Client: The target is the gliding motility lipoprotein GldH from Flavobacteriales.

Target sequence: MFNEYNSMPMAWHKDSVVKFNFQIKDSFARYNTYIKVRLNDEYMFNNIYVIAALENAQGLLLIDTLEYPMALNEGELIGRKFINIVENKLLHKENFTLVKDVEYKFSIKHAMRLINKTKGLESLEGILDIGYSVEKVK

Starting nanobody sequence: QWQLVESGGGLVQAGGSLRLSCTASGFTISNRRAGWYRQTAGNEREWVAFISRNGDTYYADSVKGRFTISRDNAKNTVYLQMNSLKPEDTAVYYCAAAPSKFTPELHWGQGTPVTVSS

Modelled complex:
């Protein structure tokens, strides 16, 4: 099981690519992978757009543009609530087969500019941590 | 059993265009991740363009605005349209595709050489 977070210095800049290196030890298992987001009430948007990529030593294996809801229509943040923080565990890949002893690199950046309905956004405020987990399916 | 066969490579003058084709046999490329990679002698393979399962396209910075990836599900084929070619685009071009949505692993073609003369 892999479960790690990277903290954001103040905001998530569009050029800041968050990276996670991981391996698995059981190629007969299936895995779910999750993007994890810790945010506070400075987050101003109902959704988040991200570009996520997975690589091995030979190069790019997959790349996706993803949209996840972050708030209800009335502005209440979605997720598991703590005093000043809301956590989200966002499914990326479900029931996924991975190869044992391969060094995978997961990379993620925000893509709020890709929605093209809002002027380009350089820094995304209210994002405290970006995480990634790889978990065996029971 | 699974095969990807590239075609369309060759010699072209700088500023010219080529269209590479990659036809899959033994599996269906519809709604599959696929991409084009290239390799020069003595260097690591680099990705050039990628098309996701839902049809979104992605490009390396060195080719944005000049190259276009597309997929024709009816012909079981992925294309790379290469315009405004430069000598630095000279490489062996490889097609890659995922045989399943449940694995990150890619299968590779044999490669098709492209030479861009100055």
């Amino acid at each position: 099981m892999f479960n790690e977070y990277n903290s954001m210095p103040m905001a998530w800049h569009k050029d800041s690519v968050v990276k996670f290196n991981f391996q698995i030890k059981d190629s007969f298992a299936r895995y779910n992978t999750y993007i994890k987001v810790r945010l506070n009430d400075e987050y101003m948007f109902n959704n988040i757009y991200v570009i996520a990529a997975l690589e091995n030593a030979q190069g790019l294996l997959l790349i996706d543009t993803l949209e996840y809801p972050m708030a209800l229509n009335e502005g209440e943040l979605i997720g598991r609530k703590f005093i000043n923080i809301v956590e989200n565990k966002l499914l990326h890949k479900e029931n996924f087969t991975l190869v044992k002893d391969v060094e995978y690199k997961f990379s993620i950046k925000h893509a709020m500019r890709l929605i093209n309905k809002t002027k380009g956004l350089e820094s995304l405020e209210g994002i405290l941590d970006i995480g990634y987990s790889v978990e065996k399916v029971k | 059993q699974w095969q990807l066969v590239e075609s369309g490579g060759g010699l072209v003058q700088a500023g010219g265009s080529l269209r590479l084709s990659c036809t899959a046999s033994g599996f269906t490329i519809s709604n599959r991740r696929a991409g084009w990679y290239r390799q020069t002698a003595g260097n690591e393979r680099e990705w050039v363009a990628f098309i996701s399962r839902n049809g979104d396209t992605y490009y390396a910075d060195s080719v944005k605005g000049r190259f276009t990836i597309s997929r024709d599900n009816a012909k079981n084929t992925v294309y790379l349209q290469m315009n405004s070619l430069k000598p630095e685009d000279t490489a062996v071009y490889y097609c890659a595709a995922a045989p399943s949505k449940f694995t990150p692993e890619l299968h590779w073609g044999q490669g098709t050489p492209v030479t861009v003369s100055s």

Consultant: All structures and binding outcomes discussed here are predicted by a model rather than measured.

Client: Numbering sequentially along each chain, the first design has Phe102→Thr in the nanobody's CDR3. What happens?

Consultant: Computed binding goes down sharply. Phe102 rests against the target's Asn95 and forms a backbone-to-backbone hydrogen bond with its Thr97; with threonine, no reliable complex is predicted. Threonine can offer the same backbone bond, so the missing aromatic ring is the likelier cause. The starting sequence remains the working design.

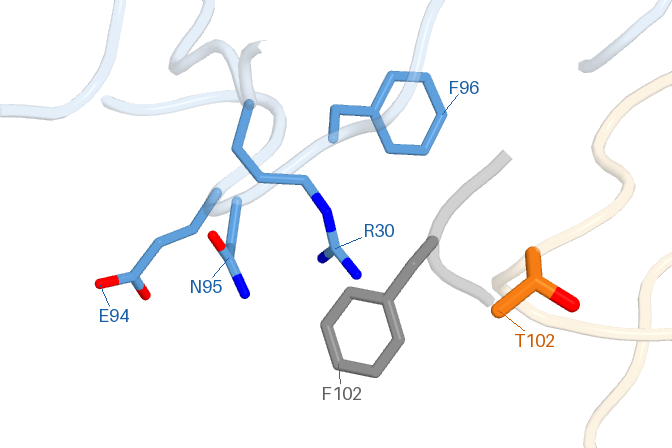
Phe102→Thr overlaid on the starting pose, with the old side chain gray, the new one orange, and target Arg30, Glu94, Asn95 and Phe96 blue. Dashes in these pictures mark polar contacts in a single prediction; the text goes by what most predictions agree on, which may be fewer bonds.

Client: What about Ser52→Asn, in CDR2?

Consultant: Predicted binding is improved. Serine only grazes the target's Ile63, whereas asparagine hydrogen-bonds to the neighboring Asp64. Its longer amide side chain plausibly reaches a partner that the short hydroxyl cannot. This becomes the working design.

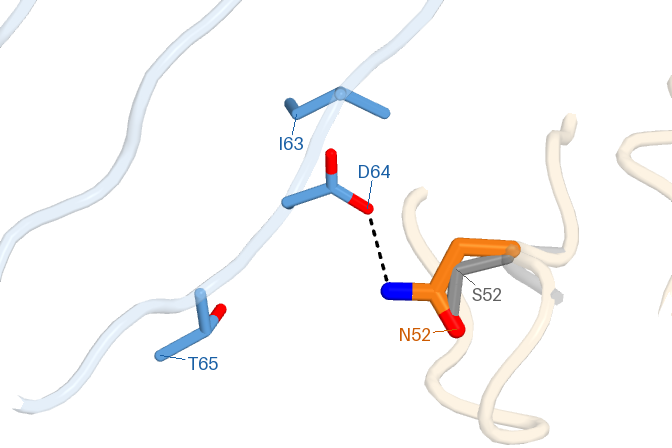
Ser52→Asn beside target Ile63, Asp64 and Thr65.

Client: And Arg33→Tyr, in CDR1?

Consultant: The calculation strongly disfavors it. Arg33 hydrogen-bonds to the backbone of target Leu61 and lies against target Leu62, while the tyrosine design has no dependable placement. A rigid ring may be unable to follow the path of the flexible arginine.

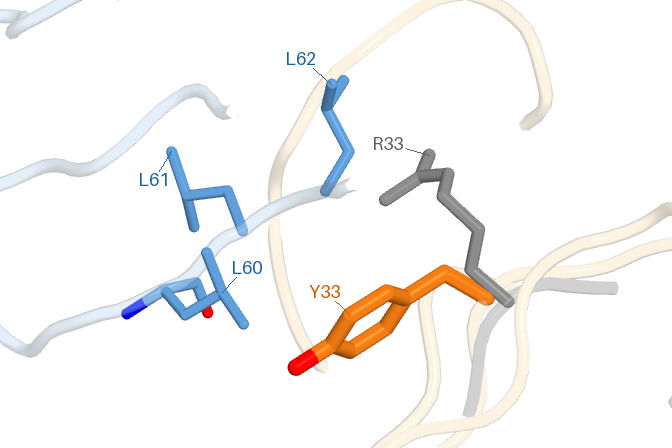
Arg33→Tyr overlaid on the earlier pose, near target Leu60, Leu61 and Leu62.

Client: How does Arg33→Gln compare with the working design?

Consultant: Predicted binding is essentially unchanged. Glutamine still touches the target's Leu62, and trades the bond to Leu61 for hydrogen bonds to Asp64 and the Ile63 backbone. However, the binder's Asn52 loses its bond to Asp64, and its Phe50 loses contact with Leu62. Gains and losses appear to cancel, and Arg33 stays.

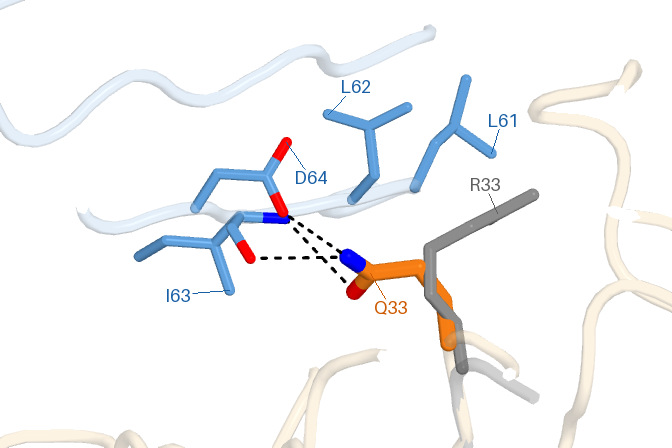
Arg33→Gln alongside target Leu61 through Asp64.

Client: The next design combines Asp56→Glu and Tyr58→Phe in CDR2. How does it fare?

Consultant: Computed binding goes up. Asp56 has no lasting contact, but the longer glutamate touches target Thr65 and hydrogen-bonds to its side chain and backbone, taking over that role from Tyr58. Phe58 keeps the ring against target Ile63 and Asp64. Elsewhere, the binder's Asn52 gains a bond to the Ile63 backbone, and its Pro104 gains contact with target Tyr104. This comparison cannot divide the credit between the mutations, and both enter the working design.

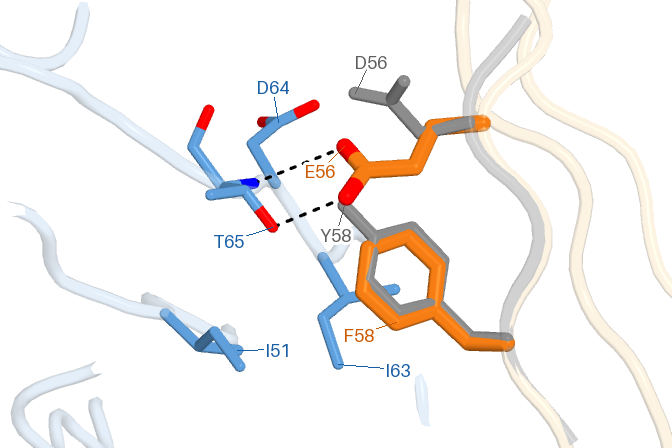
Asp56→Glu and Tyr58→Phe with target Ile51, Ile63, Asp64 and Thr65.

Client: What if Phe58→Tyr puts the hydroxyl back while Glu56 stays?

Consultant: Predicted binding is reduced. Tyrosine regains its hydrogen bonds to target Thr65, but the binder's Glu56 loses its own, and Asn52 lets go of the target's Ile63 backbone. The hydroxyl and the carboxylate seem to compete for the same partner. Alongside Glu56, phenylalanine is preferred and is kept.

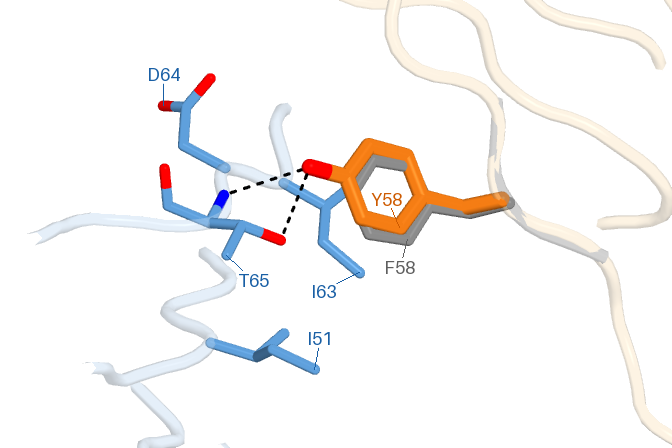
Phe58→Tyr with target Ile51, Ile63, Asp64 and Thr65.

Client: Back in CDR3, what does Lys101→Phe do?

Consultant: It brings computed binding down steeply. Lys101 only brushes target Phe96, yet with phenylalanine the model cannot place the nanobody with confidence. So light a contact does not explain the loss. The lysine may help by facing water or supporting the loop's shape.

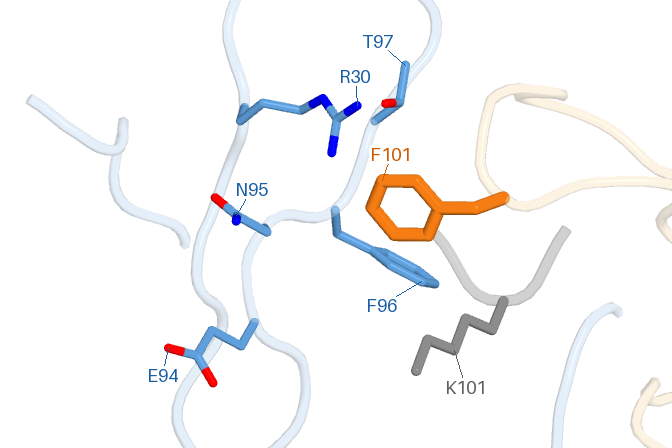
Lys101→Phe overlaid on the earlier pose, near target Arg30 and Glu94 through Thr97.

Client: And Lys101→Ile together with Thr103→Ile?

Consultant: The pair is heavily disfavored by the calculation. In the working design, both residues skim target Phe96, and Thr103 also skims target Thr97; the mutant gives no trustworthy complex. Extra hydrophobic bulk might disturb CDR3, but neither mutation can be singled out.

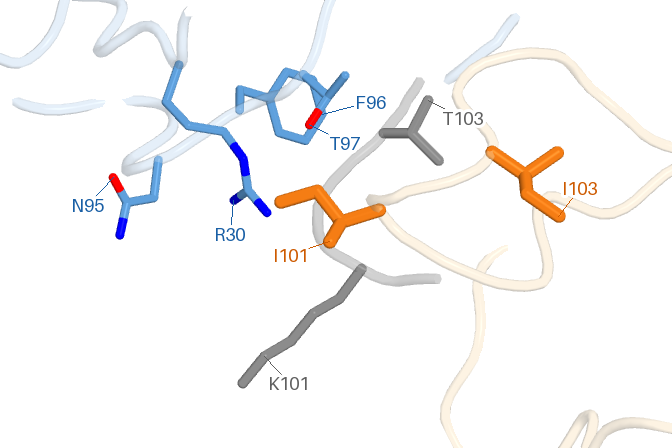
Lys101→Ile and Thr103→Ile overlaid on the earlier pose, near target Asn95, Phe96 and Thr97.

Client: What comes of pairing Arg33→Gln with Phe50→Thr?

Consultant: Predicted binding is greatly reduced, and the binding geometry becomes uncertain. Phe50, in CDR2, covers the target's hydrophobic run of Leu60, Leu61, Leu62 and Ile63, which a small polar threonine could hardly span. Since Arg33→Gln alone is neutral in an earlier background, the loss of the ring is the stronger suspect.

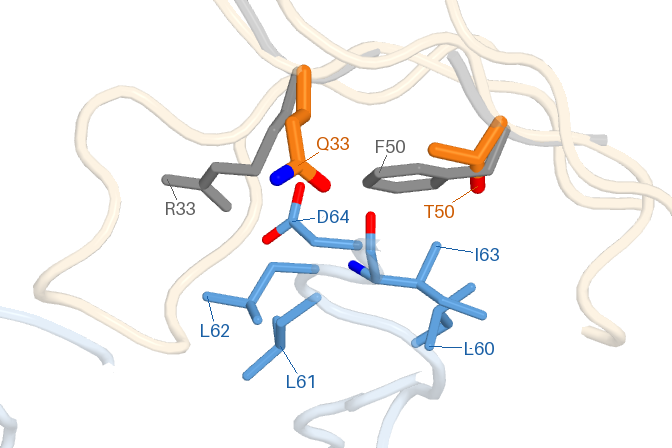
Arg33→Gln and Phe50→Thr overlaid on the earlier pose, along target Leu60 through Asp64.

Client: How about Asn52→Lys?

Consultant: Computed binding falls a long way. Asn52 hydrogen-bonds to the target's Asp64 and Ile63 backbone, and lysine leaves no convincing arrangement. A positive charge near an aspartate might look attractive, but the site seems to need the reach and bonding geometry of a compact amide.

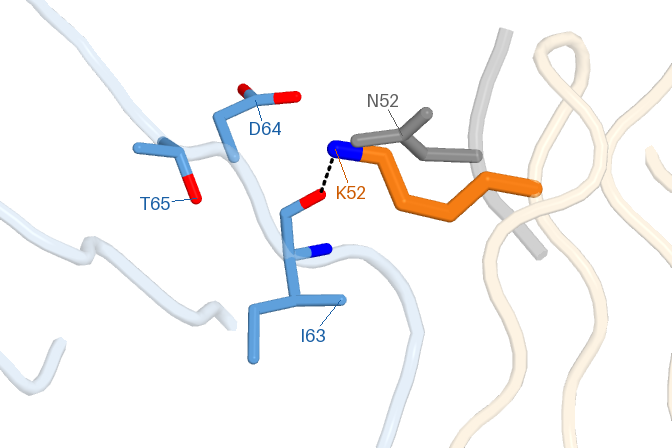
Asn52→Lys beside target Ile63, Asp64 and Thr65.

Client: Next is Phe58→Trp with Lys101→Val. What is the result?

Consultant: There is a large reduction in predicted binding, with no reliable structure to inspect. Tryptophan may be too bulky where Phe58 meets target Ile63 and Asp64. But the design also removes Lys101, whose replacement by phenylalanine is costly on its own, so it gives no separate verdict on tryptophan.

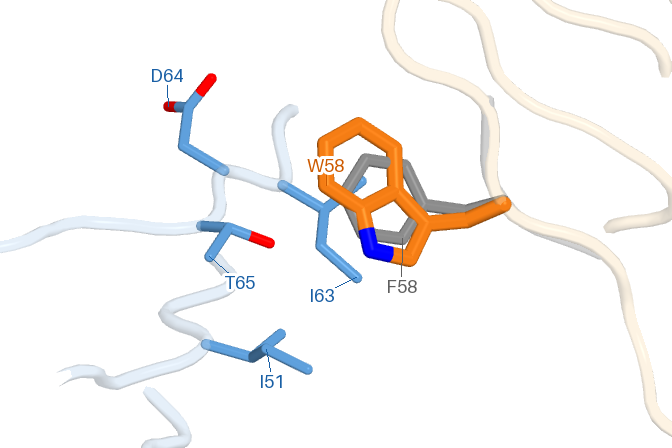
Phe58→Trp overlaid on the earlier pose, near target Ile51, Ile63, Asp64 and Thr65.

Client: What does the calculation make of Phe102→Tyr?

Consultant: Computed binding stays about level. Tyrosine preserves the contact with target Asn95 and the backbone pairing with target Thr97, and adds a bond from its own backbone to that threonine. Meanwhile, binder Pro104 loses contact with target Tyr104. Set beside Phe102→Thr, this suggests that the ring matters and the hydroxyl is merely tolerated. The working design keeps Phe102.

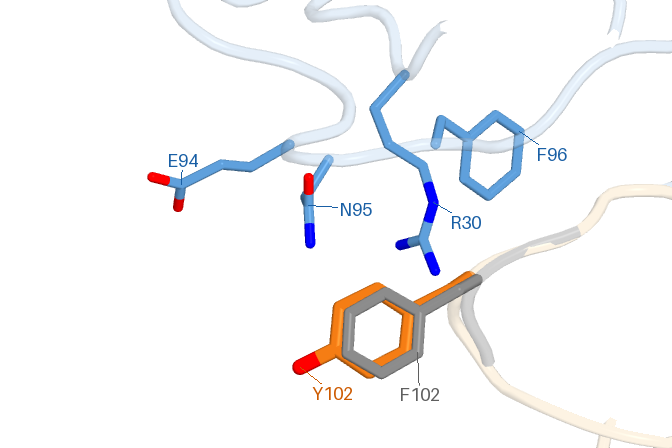
Phe102→Tyr with target Arg30, Glu94, Asn95 and Phe96.

Client: And Phe50→Leu on its own?

Consultant: Predicted binding is much reduced. Where phenylalanine spreads across target Leu60 through Ile63, leucine yields no well-defined complex. Hydrophobic character alone is apparently insufficient, and this stretch probably needs the broad, flat face of a ring.

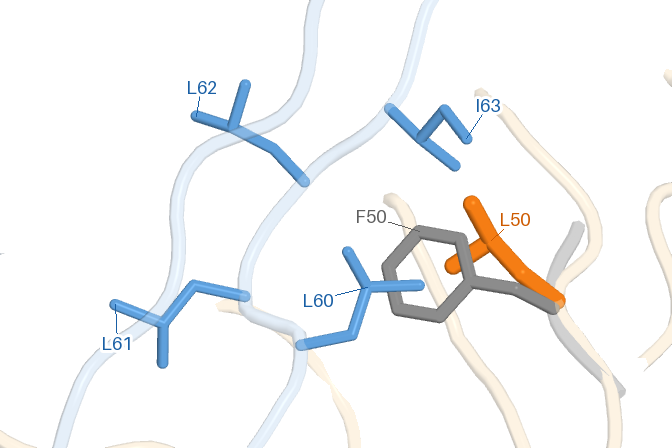
Phe50→Leu overlaid on the earlier pose, along target Leu60 through Ile63.

Client: What happens with Thr103→Leu?

Consultant: Computed binding goes down markedly. Threonine lightly touches target Phe96 and Thr97, and leucine is just as loosely engaged with Thr97 and Val99. The nanobody shifts, however, and its Pro104 comes away from target Leu61 and Tyr104. The larger side chain may do its harm by unseating that neighbor.

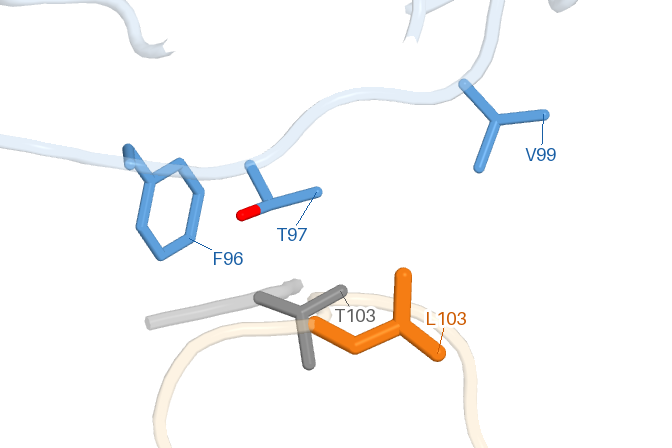
Thr103→Leu near target Phe96, Thr97 and Val99.

Client: How does Arg33→Lys combined with Phe50→Asp turn out?

Consultant: It is strongly disfavored by the calculation, which finds no credible docking. Arg33 and Phe50 both engage target Leu61 and Leu62. Lysine keeps the charge but lacks arginine's guanidinium group, while aspartate would put a charge against a hydrophobic surface. The latter fits the other losses at position 50, though the effects are not separated here.

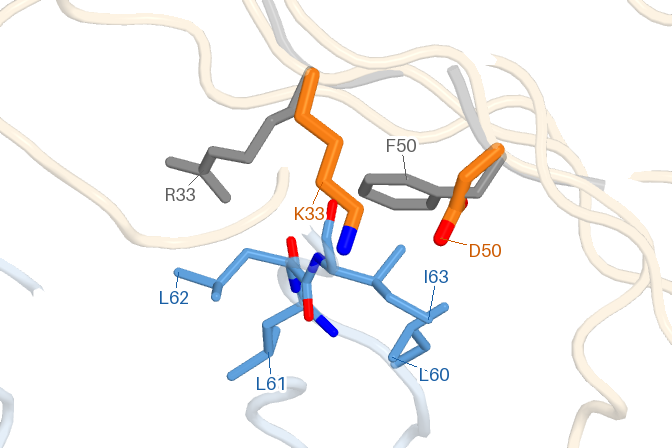
Arg33→Lys and Phe50→Asp overlaid on the earlier pose, along target Leu60 through Ile63.

Client: What about Thr103→Trp?

Consultant: Predicted binding is severely reduced. Threonine sits at the margin of target Phe96 and Thr97, and with tryptophan the nanobody's position is unresolved. Together with the leucine and isoleucine designs, this suggests that position 103 accommodates large hydrophobic side chains poorly.

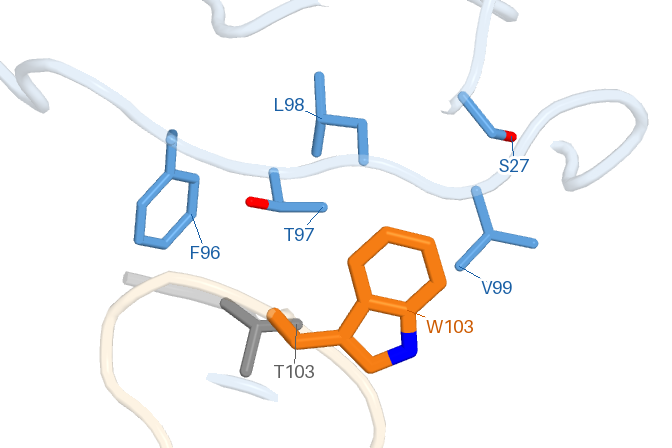
Thr103→Trp overlaid on the earlier pose, near target Ser27 and Phe96 through Val99.

Client: And Pro104→Leu, one residue along?

Consultant: The calculation favors it. Proline sits among the target's Leu54, Leu61, Phe96, Leu98 and Tyr104. Leucine keeps those contacts, reaches target Leu62, and forms a backbone-to-backbone hydrogen bond with target Thr97. It probably fills this hydrophobic pocket more fully, and it has the backbone NH that proline lacks. Next door, binder Glu105 gains a hydrogen bond to target Asn56 and settles against target Tyr104. Leu104 joins the working design.

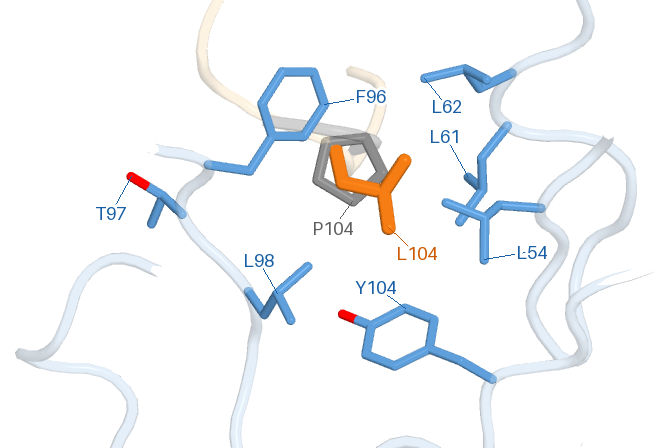
Pro104→Leu among target Leu54, Leu61, Leu62, Phe96, Thr97, Leu98 and Tyr104.

Client: From there, what does Phe102→Pro do?

Consultant: Computed binding drops sharply, and no dependable complex emerges. Proline removes the aromatic ring that lies on target Asn95. It also constrains the backbone and cannot donate a hydrogen bond, which could upset the pairing with target Thr97. Phe102 stays.

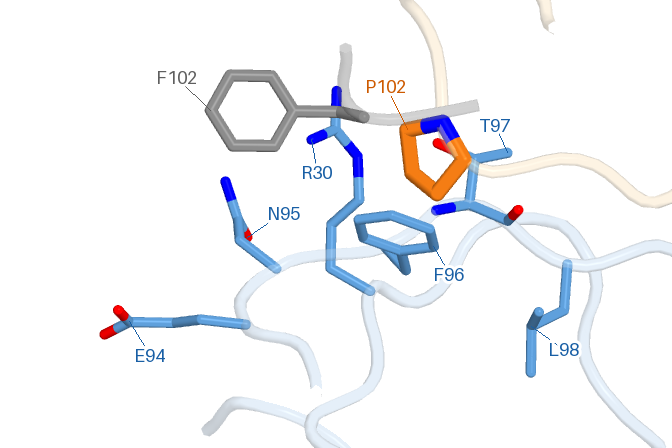
Phe102→Pro overlaid on the earlier pose, near target Arg30 and Glu94 through Leu98.

Client: Which design ranks highest overall?

Consultant: The one carrying Ser52→Asn, Asp56→Glu, Tyr58→Phe and Pro104→Leu. Its predicted binding is greatly improved over the start, and its interface is modelled with confidence.

Its sequence is: QWQLVESGGGLVQAGGSLRLSCTASGFTISNRRAGWYRQTAGNEREWVAFINRNGETFYADSVKGRFTISRDNAKNTVYLQMNSLKPEDTAVYYCAAAPSKFTLELHWGQGTPVTVSS

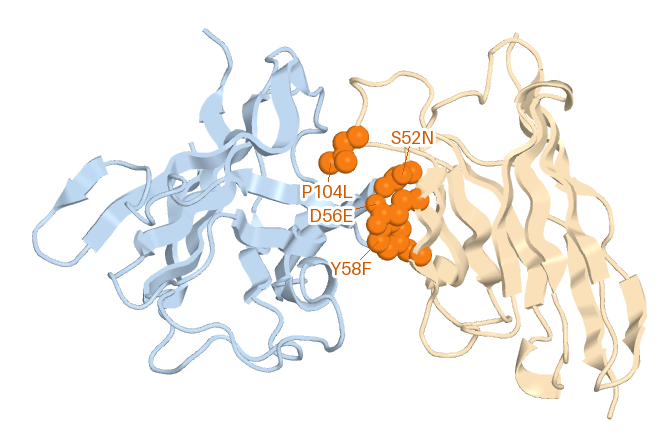
The whole final complex, with the target pale blue, the binder pale orange, and side chains that differ from the start as orange spheres.

Client: So what does this target want from a binder?

Consultant: Along the target's Leu60 to Thr65, the predictions favor aromatic cover combined with well-placed hydrogen bonds. On the binder, that means phenylalanine at 50 over the hydrophobic run, asparagine at 52 for Asp64 and the Ile63 backbone, and glutamate at 56 for Thr65, paired with phenylalanine at 58. Arginine and glutamine serve about equally at 33. Framework Tyr37 and Trp47 also contact target Leu60, though no design varies them.

In CDR3, the predictions favor an aromatic ring at 102 against target Asn95 and leucine at 104 in the hydrophobic pocket, with both backbones bonded to target Thr97. The binder's Glu105 and Leu106, also unvaried, extend that contact.

They disfavor giving up the aromatic ring at binder position 50 or 102, tyrosine at 33, lysine at 52, and a hydroxyl at 58 alongside Glu56. They also favor keeping Lys101 and Thr103: although these hardly touch the target, every design with a hydrophobic replacement at either has far lower computed binding.